# Fitting a helical minibinder to a DUF2529 protein

A binder for this site has to satisfy several kinds of chemistry at once. Exposed methionine, leucine and valine side chains offer nonpolar surface, but they lie among backbone groups and acidic residues that are costly to take out of water without a new partner. The target is a DUF2529 domain-containing protein from Bacillaceae, and the binder is a 69-residue minibinder.

Target sequence: MDKIYTTQLIGLLKKINDTQLDELENAARLLSQSIMANGTIYVKGIAELKALEYATTASYESLPNGEIYSNQTLSSVDRFLLFSPDASDFETTKLLKDCSEAGVPVVLMITGECIGNEIDADSVIELGLTKGLTPNEQGERIGHPGLIATLYMHNQLYLNTLDIVNELKD

Starting binder: SDDRSEMIRLAREALREAILRVAGDDAGRRGRRSRERRRRRRLILDALFDALVDALRGIKSRSRRRRRR

The predicted pose of the binder on its target:
């Protein structure tokens, strides 16, 4: 059981990383702009992805200039890192609109599928997760990798961002 | 040392001011042209950031050479 899950997870993470390489670099550059301009990176997670707010801002390796979003006044030197399960979610679309009106570029990480739509964000990282990685005895797919895969991709974004910023700082 | 740190600080402040000016130019536009303005804004900001990177690399290289002399 755990061998199947681990093998499936490793393959999934490699596929996501390989397919999102260009968007990950794009996202890292956007975040680096705010860090270097002494702006703020606001972080919001929708539904279970709220866990990413603490992982991003309150860990021993916190994203530089990161703050949990709680309706602070937005400035155009800020950037927004948004974790959402679904691009059509009402809270997600509202935040994208608020950021657009404030001139704040958005990095959006979507765990689900983005079907056929242009999303009004400046960088969109798509994980494409639909079902769990392991069948149960009834043949249902369980062990959904949403949080693990999102944390992995956030860590890749963090490392890429840090590479850019550390080269430029004292 | 102190000169290098000050030049870096000024370059970062220049980036901040440039970002604010670009956002001021985008104010008040909405709708379908909003995506086109976002893409244009993105290209301008990328160019500004690349210029900052080049400037900071130049400052660091010159500072290291001066300290050795």
């Amino acid at each position: 059981m755990d061998k199947i899950y681990t093998t499936q997870l490793i393959g999934l993470l490699k596929k996501i990383n390989d397919t999102q390489l260009d968007e990950l670099e794009n996202a890292a550059r956007l975040l680096s702009q705010s860090i270097m301009a002494n702006g703020t990176i606001y972080v919001k997670g929708i539904a279970e992805l709220k866990a990413l707010e603490y992982a991003t801002t309150a860990s021993y390796e916190s994203l530089p200039n990161g703050e949990i979003y709680s309706n602070q006044t937005l400035s155009s030197v800020d950037r927004f890192l948004l974790f959402s399960p679904d691009a059509s979610d009402f809270e997600t679309t509202k935040l994208l609109k608020d950021c657009s009106e404030a001139g704040v570029p958005v990095v959006l990480m979507i765990t689900g599928e983005c079907i056929g739509n242009e999303i009004d964000a400046d960088s969109v990282i798509e994980l494409g997760l639909t079902k769990g990685l392991t069948p149960n005895e009834q043949g249902e797919r369980i062990g959904h990798p949403g949080l693990i895969a999102t944390l992995y991709m956030h860590n890749q974004l963090y490392l890429n961002t840090l590479d850019i910023v550390n080269e430029l700082k004292d | 040392s102190d000169d290098r740190s000050e030049m870096i600080r000024l370059a970062r402040e220049a980036l901040r001011e440039a970002i604010l000016r670009v956002a001021g130019d985008d104010a008040g536009r909405r709708g379908r042209r909003s995506r086109e303005r976002r893409r244009r804004r993105r290209l301008i900001l990328d160019a500004l950031f690349d210029a900052l990177v080049d400037a900071l690399r130049g400052i660091k290289s010159r500072s290291r050479r001066r300290r050795r002399r």

Every verdict on binding comes from a predicted interface, so structures and outcomes alike are computed, not measured.

The binder presents two helices. The first lies across the target's Met36, Ala37, Asn38 and Val77. The second carries arginines toward the target's Glu118, Asp120 and Asp122, and nonpolar side chains toward its Leu168. Each mutant makes one change to the best design so far, called the parent, and is compared with it.

## 1. L52F

If L52F is made, the binder is predicted to bind the target better. Leu52, on the binder's second helix, only grazes the target's Met36, whereas phenylalanine rests against it. The binder's Phe49 gives up its own contact with Met36. A broad aromatic ring suits methionine's flexible, polarizable side chain, and probably covers it more effectively from this position. The mutant becomes the parent.

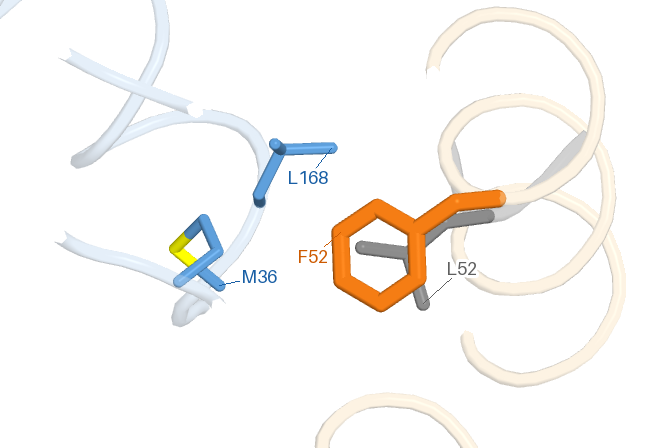
L52F beside the target's Met36 and Leu168, with the old side chain in gray, the new one in orange and target residues in blue. Here and below, any dashes link polar atoms that lie close in one sampled model; the text follows the consensus of the predictions, so the two can differ.

## 2. R16Y

With R16Y in place, the binder is expected to fall far short of the parent. Arg16, on the first helix, hydrogen-bonds to the backbone of the target's Ala37 and Asn38 while lying against Ala37 and Val77. The mutant has no reliable modelled pose, so its contacts cannot be read. A rigid ring probably cannot copy arginine's combination of a flexible stem and several hydrogen-bond donors. Arg16 stays.

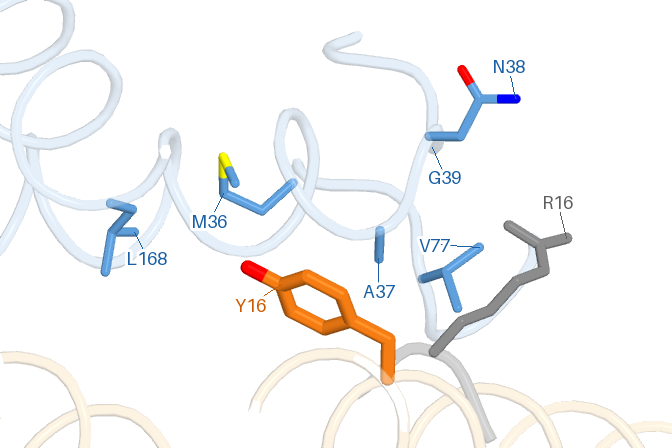
R16Y with the target's Met36, Ala37, Asn38, Gly39, Val77 and Leu168.

## 3. L20A

Against the target, the L20A mutant is predicted to perform on par with the parent. Leu20, on the first helix, touches the target's Val77, while alanine merely brushes Ser76. Elsewhere, the binder's Arg42 gains packing against the target's Asn26. Leucine's contact appears to contribute little, but removing it offers no advantage, and the parent is kept.

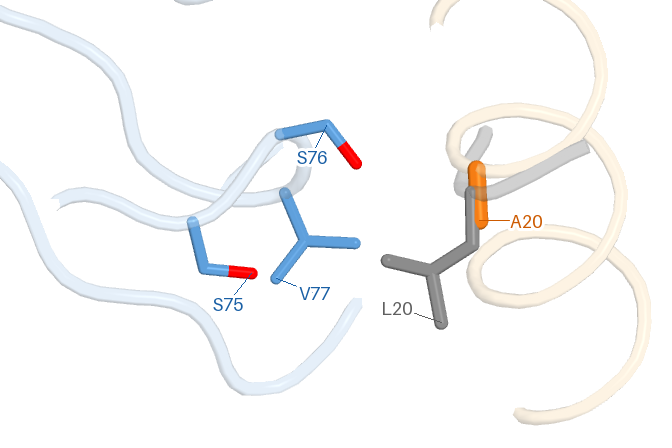
L20A near the target's Ser75, Ser76 and Val77.

## 4. L20E

If L20E is made, the binder is expected to bind about equally well. Glutamate keeps leucine's contact with the target's Val77. The binder's Arg42 again settles against the target's Asn26, and its Asp46 gains a backbone hydrogen bond with the target's Arg29. Tolerance of both a small residue and a charged one suggests that position 20 lies at the water-exposed rim. Leucine remains.

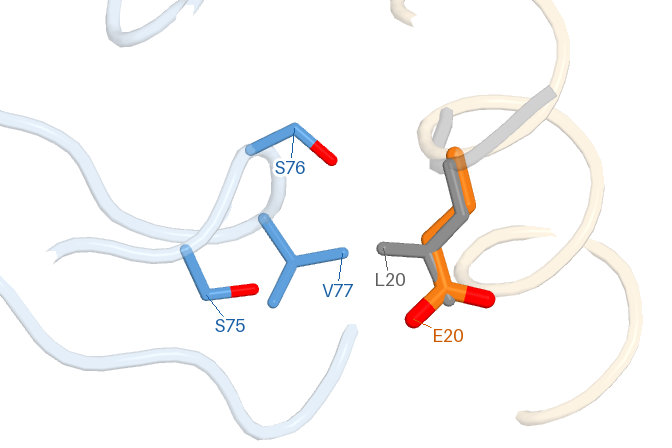
L20E near the target's Ser75, Ser76 and Val77.

## 5. R12I

With R12I in place, the binder underperforms the parent in the prediction. Arg12, on the first helix, hydrogen-bonds to the target's Asn38 and to the backbone of Ile35 and Met36, and also lies against Met36. Isoleucine only skims Met36, Ala37 and Asn38, and its side chain cannot donate hydrogen bonds, which probably explains the loss.

New links from the binder's Arg37 to the target's Ser100, and from its Arg42 to the target's Glu23, do not make up the difference. The change is dropped.

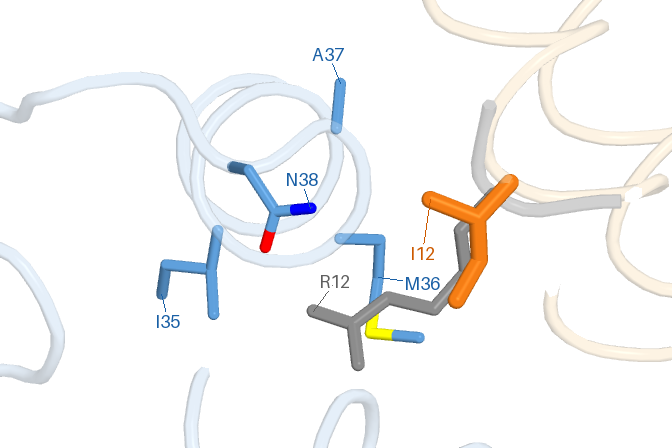
R12I with the target's Ile35, Met36, Ala37 and Asn38.

## 6. R41A

Against the target, the R41A mutant is predicted to perform far worse than the parent. Arg41, on the second helix, forms a salt bridge with the target's Asp122. Alanine makes no lasting contact, and the binder shifts. Its Arg12 abandons the target's Ile35, Met36 and Asn38 for Leu168, while its Arg42 meets the target's Pro105.

The penalty may therefore reflect a wider loss of alignment, with the long arginine helping to hold the binder in position. Arg41 is retained.

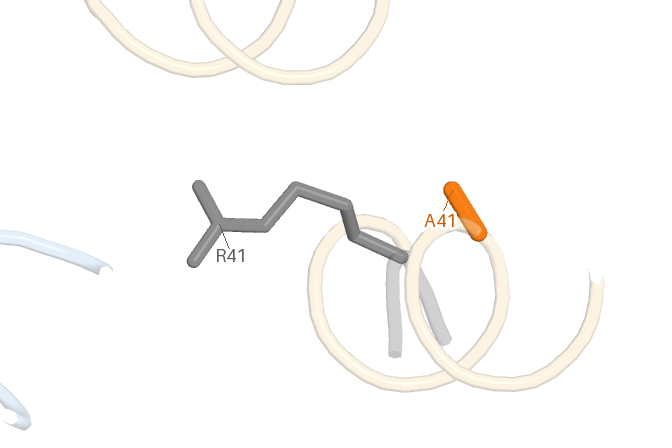
R41A, with the old binder laid onto the new pose and no target residue near enough to be drawn.

## 7. R16F

If R16F is made, the binder is predicted to bind far worse. As with tyrosine, no dependable pose emerges. Phenylalanine offers nonpolar surface but cannot replace arginine's hydrogen bonds to the backbone of the target's Ala37 and Asn38. The two aromatic mutants suggest that a ring suits this spot poorly, with or without a hydroxyl. The parent stands.

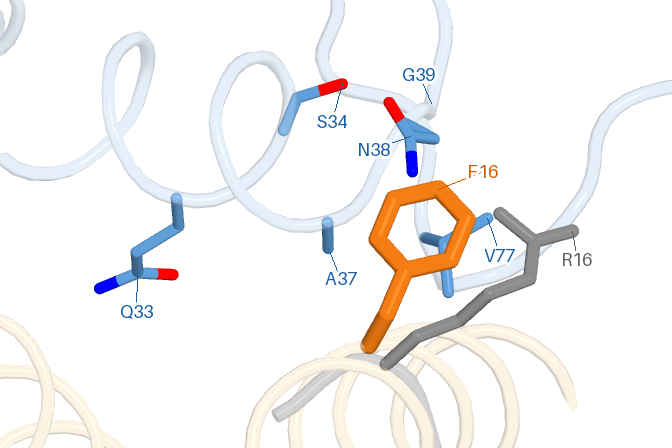
R16F laid onto the earlier design's pose, with the target's Gln33, Ser34, Ala37, Asn38, Gly39 and Val77.

## 8. R4S

With R4S in place, the binder is expected to match the parent. Arg4, near the start of the first helix, forms a salt bridge with the target's terminal Asp170, and serine has no persistent partner. The binder's Arg12 also comes close to the target's like-charged Lys169. An exposed ion pair at a chain end may be worth little because water competes for both charges. The change is not adopted.

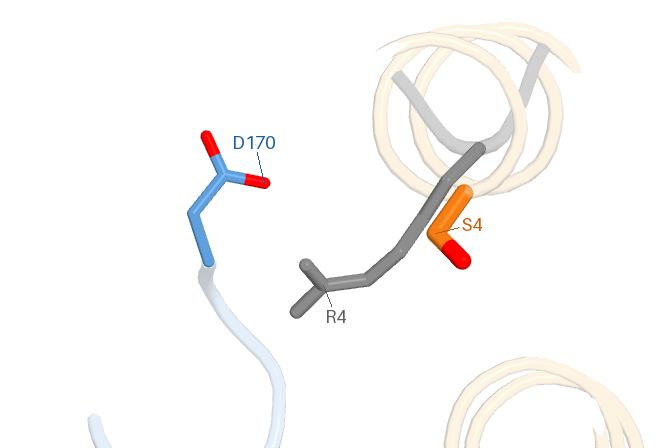
R4S and the target's Asp170.

## 9. L56V

Against the target, the L56V mutant is predicted to perform better than the parent. On the second helix, both leucine and valine touch the target's Leu168. The differences arise elsewhere: the binder's Phe52 now reaches Leu168 too, and its Ser5 gains hydrogen bonds with the target's Asp170, including one involving backbone.

Valine is shorter but still nonpolar, and may let the end of the target settle more snugly against the binder. This mutant, carrying both L52F and L56V, becomes the parent.

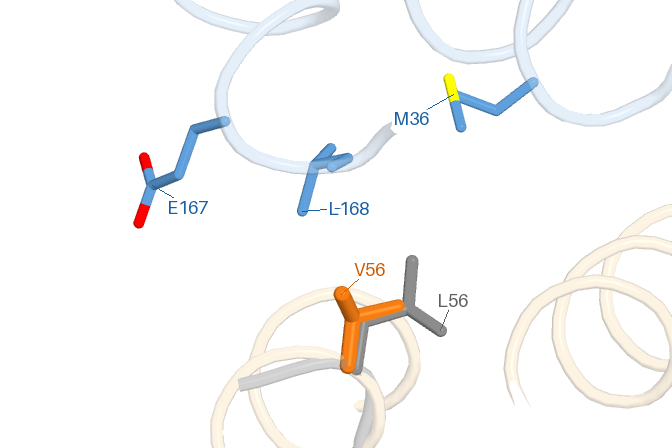
L56V with the target's Met36, Glu167 and Leu168.

## 10. R12W

If R12W is made, the binder is expected to bind far worse. The mutant cannot be placed on the target with confidence. Tryptophan has a single side-chain donor fixed in a bulky ring, and is unlikely to reproduce arginine's bonds to the target's Ile35, Met36 and Asn38. Together with isoleucine, it suggests that nonpolar surface is no substitute for this network. Arg12 stays.

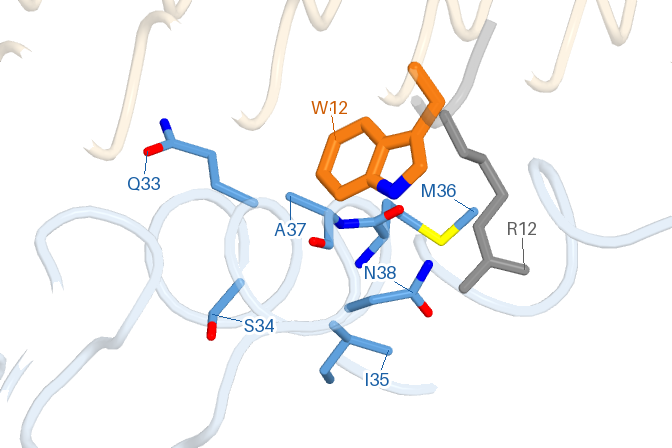
R12W laid onto the earlier design's pose, with the target's Gln33, Ser34, Ile35, Met36, Ala37 and Asn38.

## 11. S5R

With S5R in place, the binder matches the parent in predicted binding. Ser5, on the first helix, hydrogen-bonds with the target's Asp170. Arginine instead lies against that residue and forms a salt bridge with it. One favorable polar interaction seems to replace another without net gain, and serine is kept.

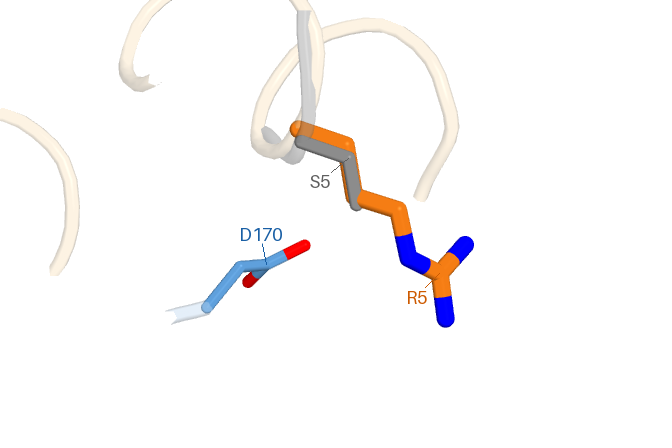
S5R and the target's Asp170.

## 12. I8V

Against the target, the I8V mutant is expected to perform on par with the parent. Both Ile8 and its replacement on the first helix touch the target's Asp170. Valine preserves the branched shape with one carbon fewer, and that carbon apparently adds little beside a charged residue. The parent is unchanged.

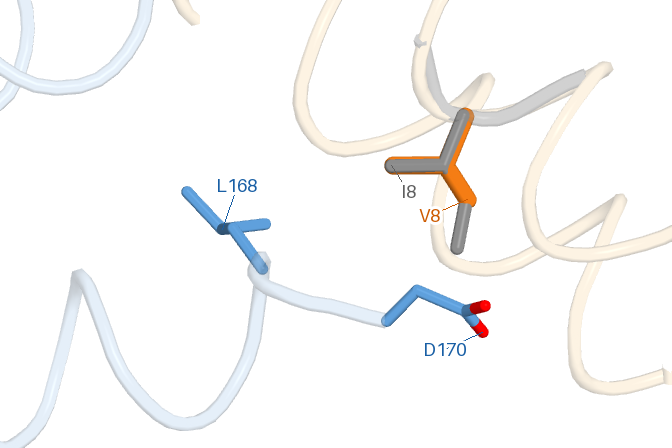
I8V with the target's Leu168 and Asp170.

## 13. L15F

If L15F is made, the binder is predicted to bind about equally well. Leu15, on the first helix, covers the target's Met36 and Ala37. Phenylalanine keeps Ala37 and trades Met36 for Gln33, so there seems to be room for a larger nonpolar group. The binder's Ile19 also gains contact with the target's Ser76, and its Arg42 hydrogen-bonds to the target's Asn26.

The binder's Arg41 loses its salt bridge to the target's Asp122 and rests against Gly103. That bridge alone is therefore unlikely to explain the cost of R41A. Leu15 is retained.

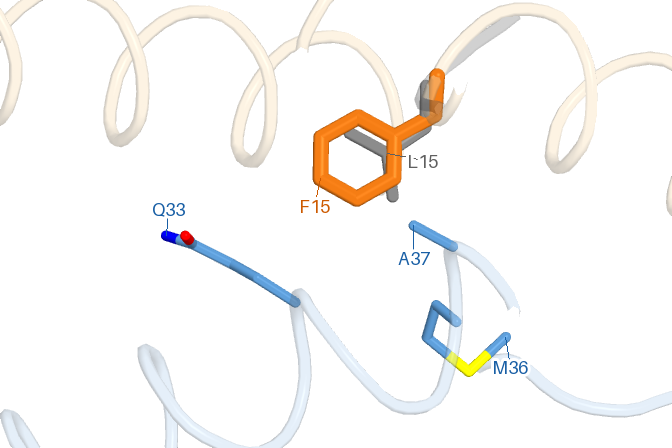
L15F with the target's Gln33, Met36 and Ala37.

## 14. L15K

With L15K in place, the binder is predicted to underperform the parent by a wide margin. No trustworthy pose is found. Lysine would bring a charge to the spot where leucine covers the target's nonpolar Met36 and Ala37. Since phenylalanine is tolerated, the likely problem is the cost of burying that charge. The change is discarded.

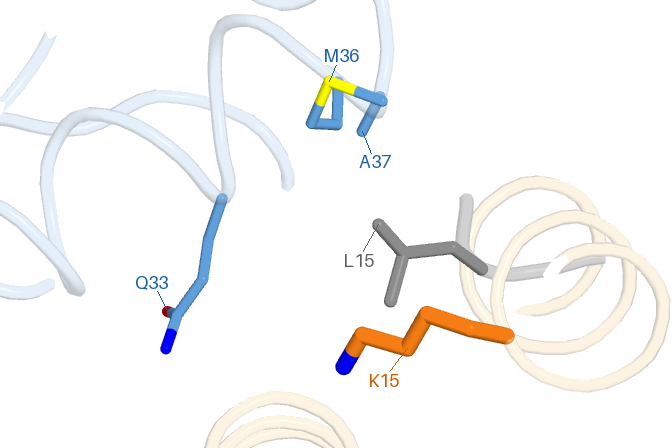
L15K with the target's Gln33, Met36 and Ala37.

## 15. E13A

Against the target, the E13A mutant performs on par with the parent in the model. Neither glutamate nor alanine at this first-helix position makes sustained contact with the target. Although it is next to the binder's Arg12 in sequence, the helical twist presumably points it away from the interface. The parent is kept.

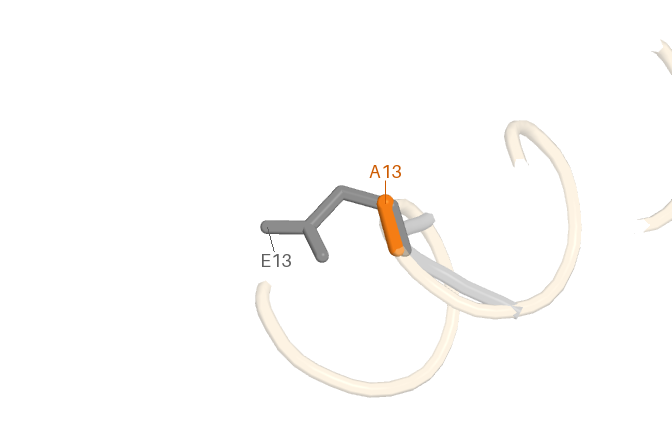
E13A, with no target residue close enough to be drawn.

## 16. I19Y

If I19Y is made, the binder is expected to bind far worse. Ile19, on the first helix, sits against the target's Val77. Tyrosine instead meets Gln33 and Met36, and the binder moves. Its Arg12 loses the backbone of the target's Ile35 and bonds to that of Leu168 and Lys169, while its Arg42 touches the target's Pro105. The binder's Arg4 and Ser5 each lose a link to the target's Asp170.

The larger side chain probably does not fit the original arrangement, so Ile19 stays.

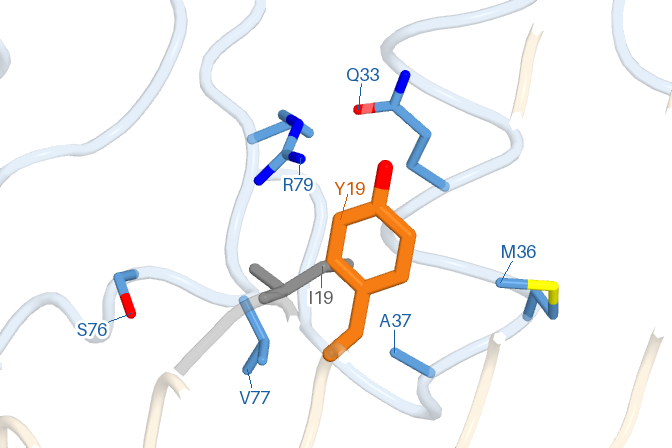
I19Y with the target's Gln33, Met36, Ala37, Ser76, Val77 and Arg79.

## 17. V53I

With V53I in place, the binder is predicted to match the parent. Valine and isoleucine at this second-helix position both touch the target's Leu168, and the binder's Phe49 regains contact with the target's Met36. The extra carbon appears to fit without bringing a clear benefit, and valine is retained.

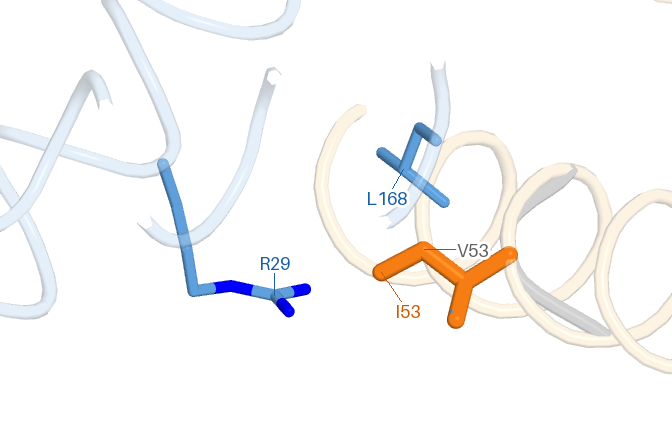
V53I with the target's Arg29 and Leu168.

## What this target wants from a binder

The best design carries L52F and L56V. It is predicted to bind far better than the starting binder, and its interface is modelled with confidence.

Final binder: SDDRSEMIRLAREALREAILRVAGDDAGRRGRRSRERRRRRRLILDALFDAFVDAVRGIKSRSRRRRRR

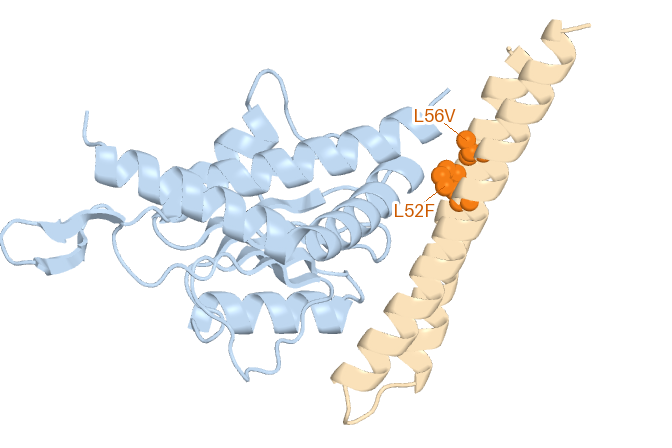
The whole final complex, with the target in pale blue, the binder in pale orange and the side chains that differ from the start as orange spheres.

The predictions favor well-fitted nonpolar side chains around the target's Met36 and Leu168. On the binder, this means phenylalanine at 52, touching both, the compact valine at 56, and valine or isoleucine at 53. The binder's Phe49 also meets Leu168, though it is never varied. Binder position 15 suits leucine or phenylalanine, and position 19 prefers isoleucine to tyrosine beside the target's Val77.

They also favor arginine at binder positions 12 and 16, supplying hydrogen bonds to the target's backbone from Ile35 to Asn38, and at 41, near the target's Asp122. Further salt bridges join the binder's Arg35, Arg38, Asp50 and Arg57 to the target's Glu118, Asp120, Arg29 and Glu167, respectively, but their importance is untested. Binder positions 4, 5, 8, 13 and 20 accept the changes tried with little predicted effect.

The changes to avoid, by these predictions, are isoleucine or tryptophan at binder position 12, aromatic rings at 16, a positive charge at 15, tyrosine's bulk at 19 and truncation of the arginine at 41.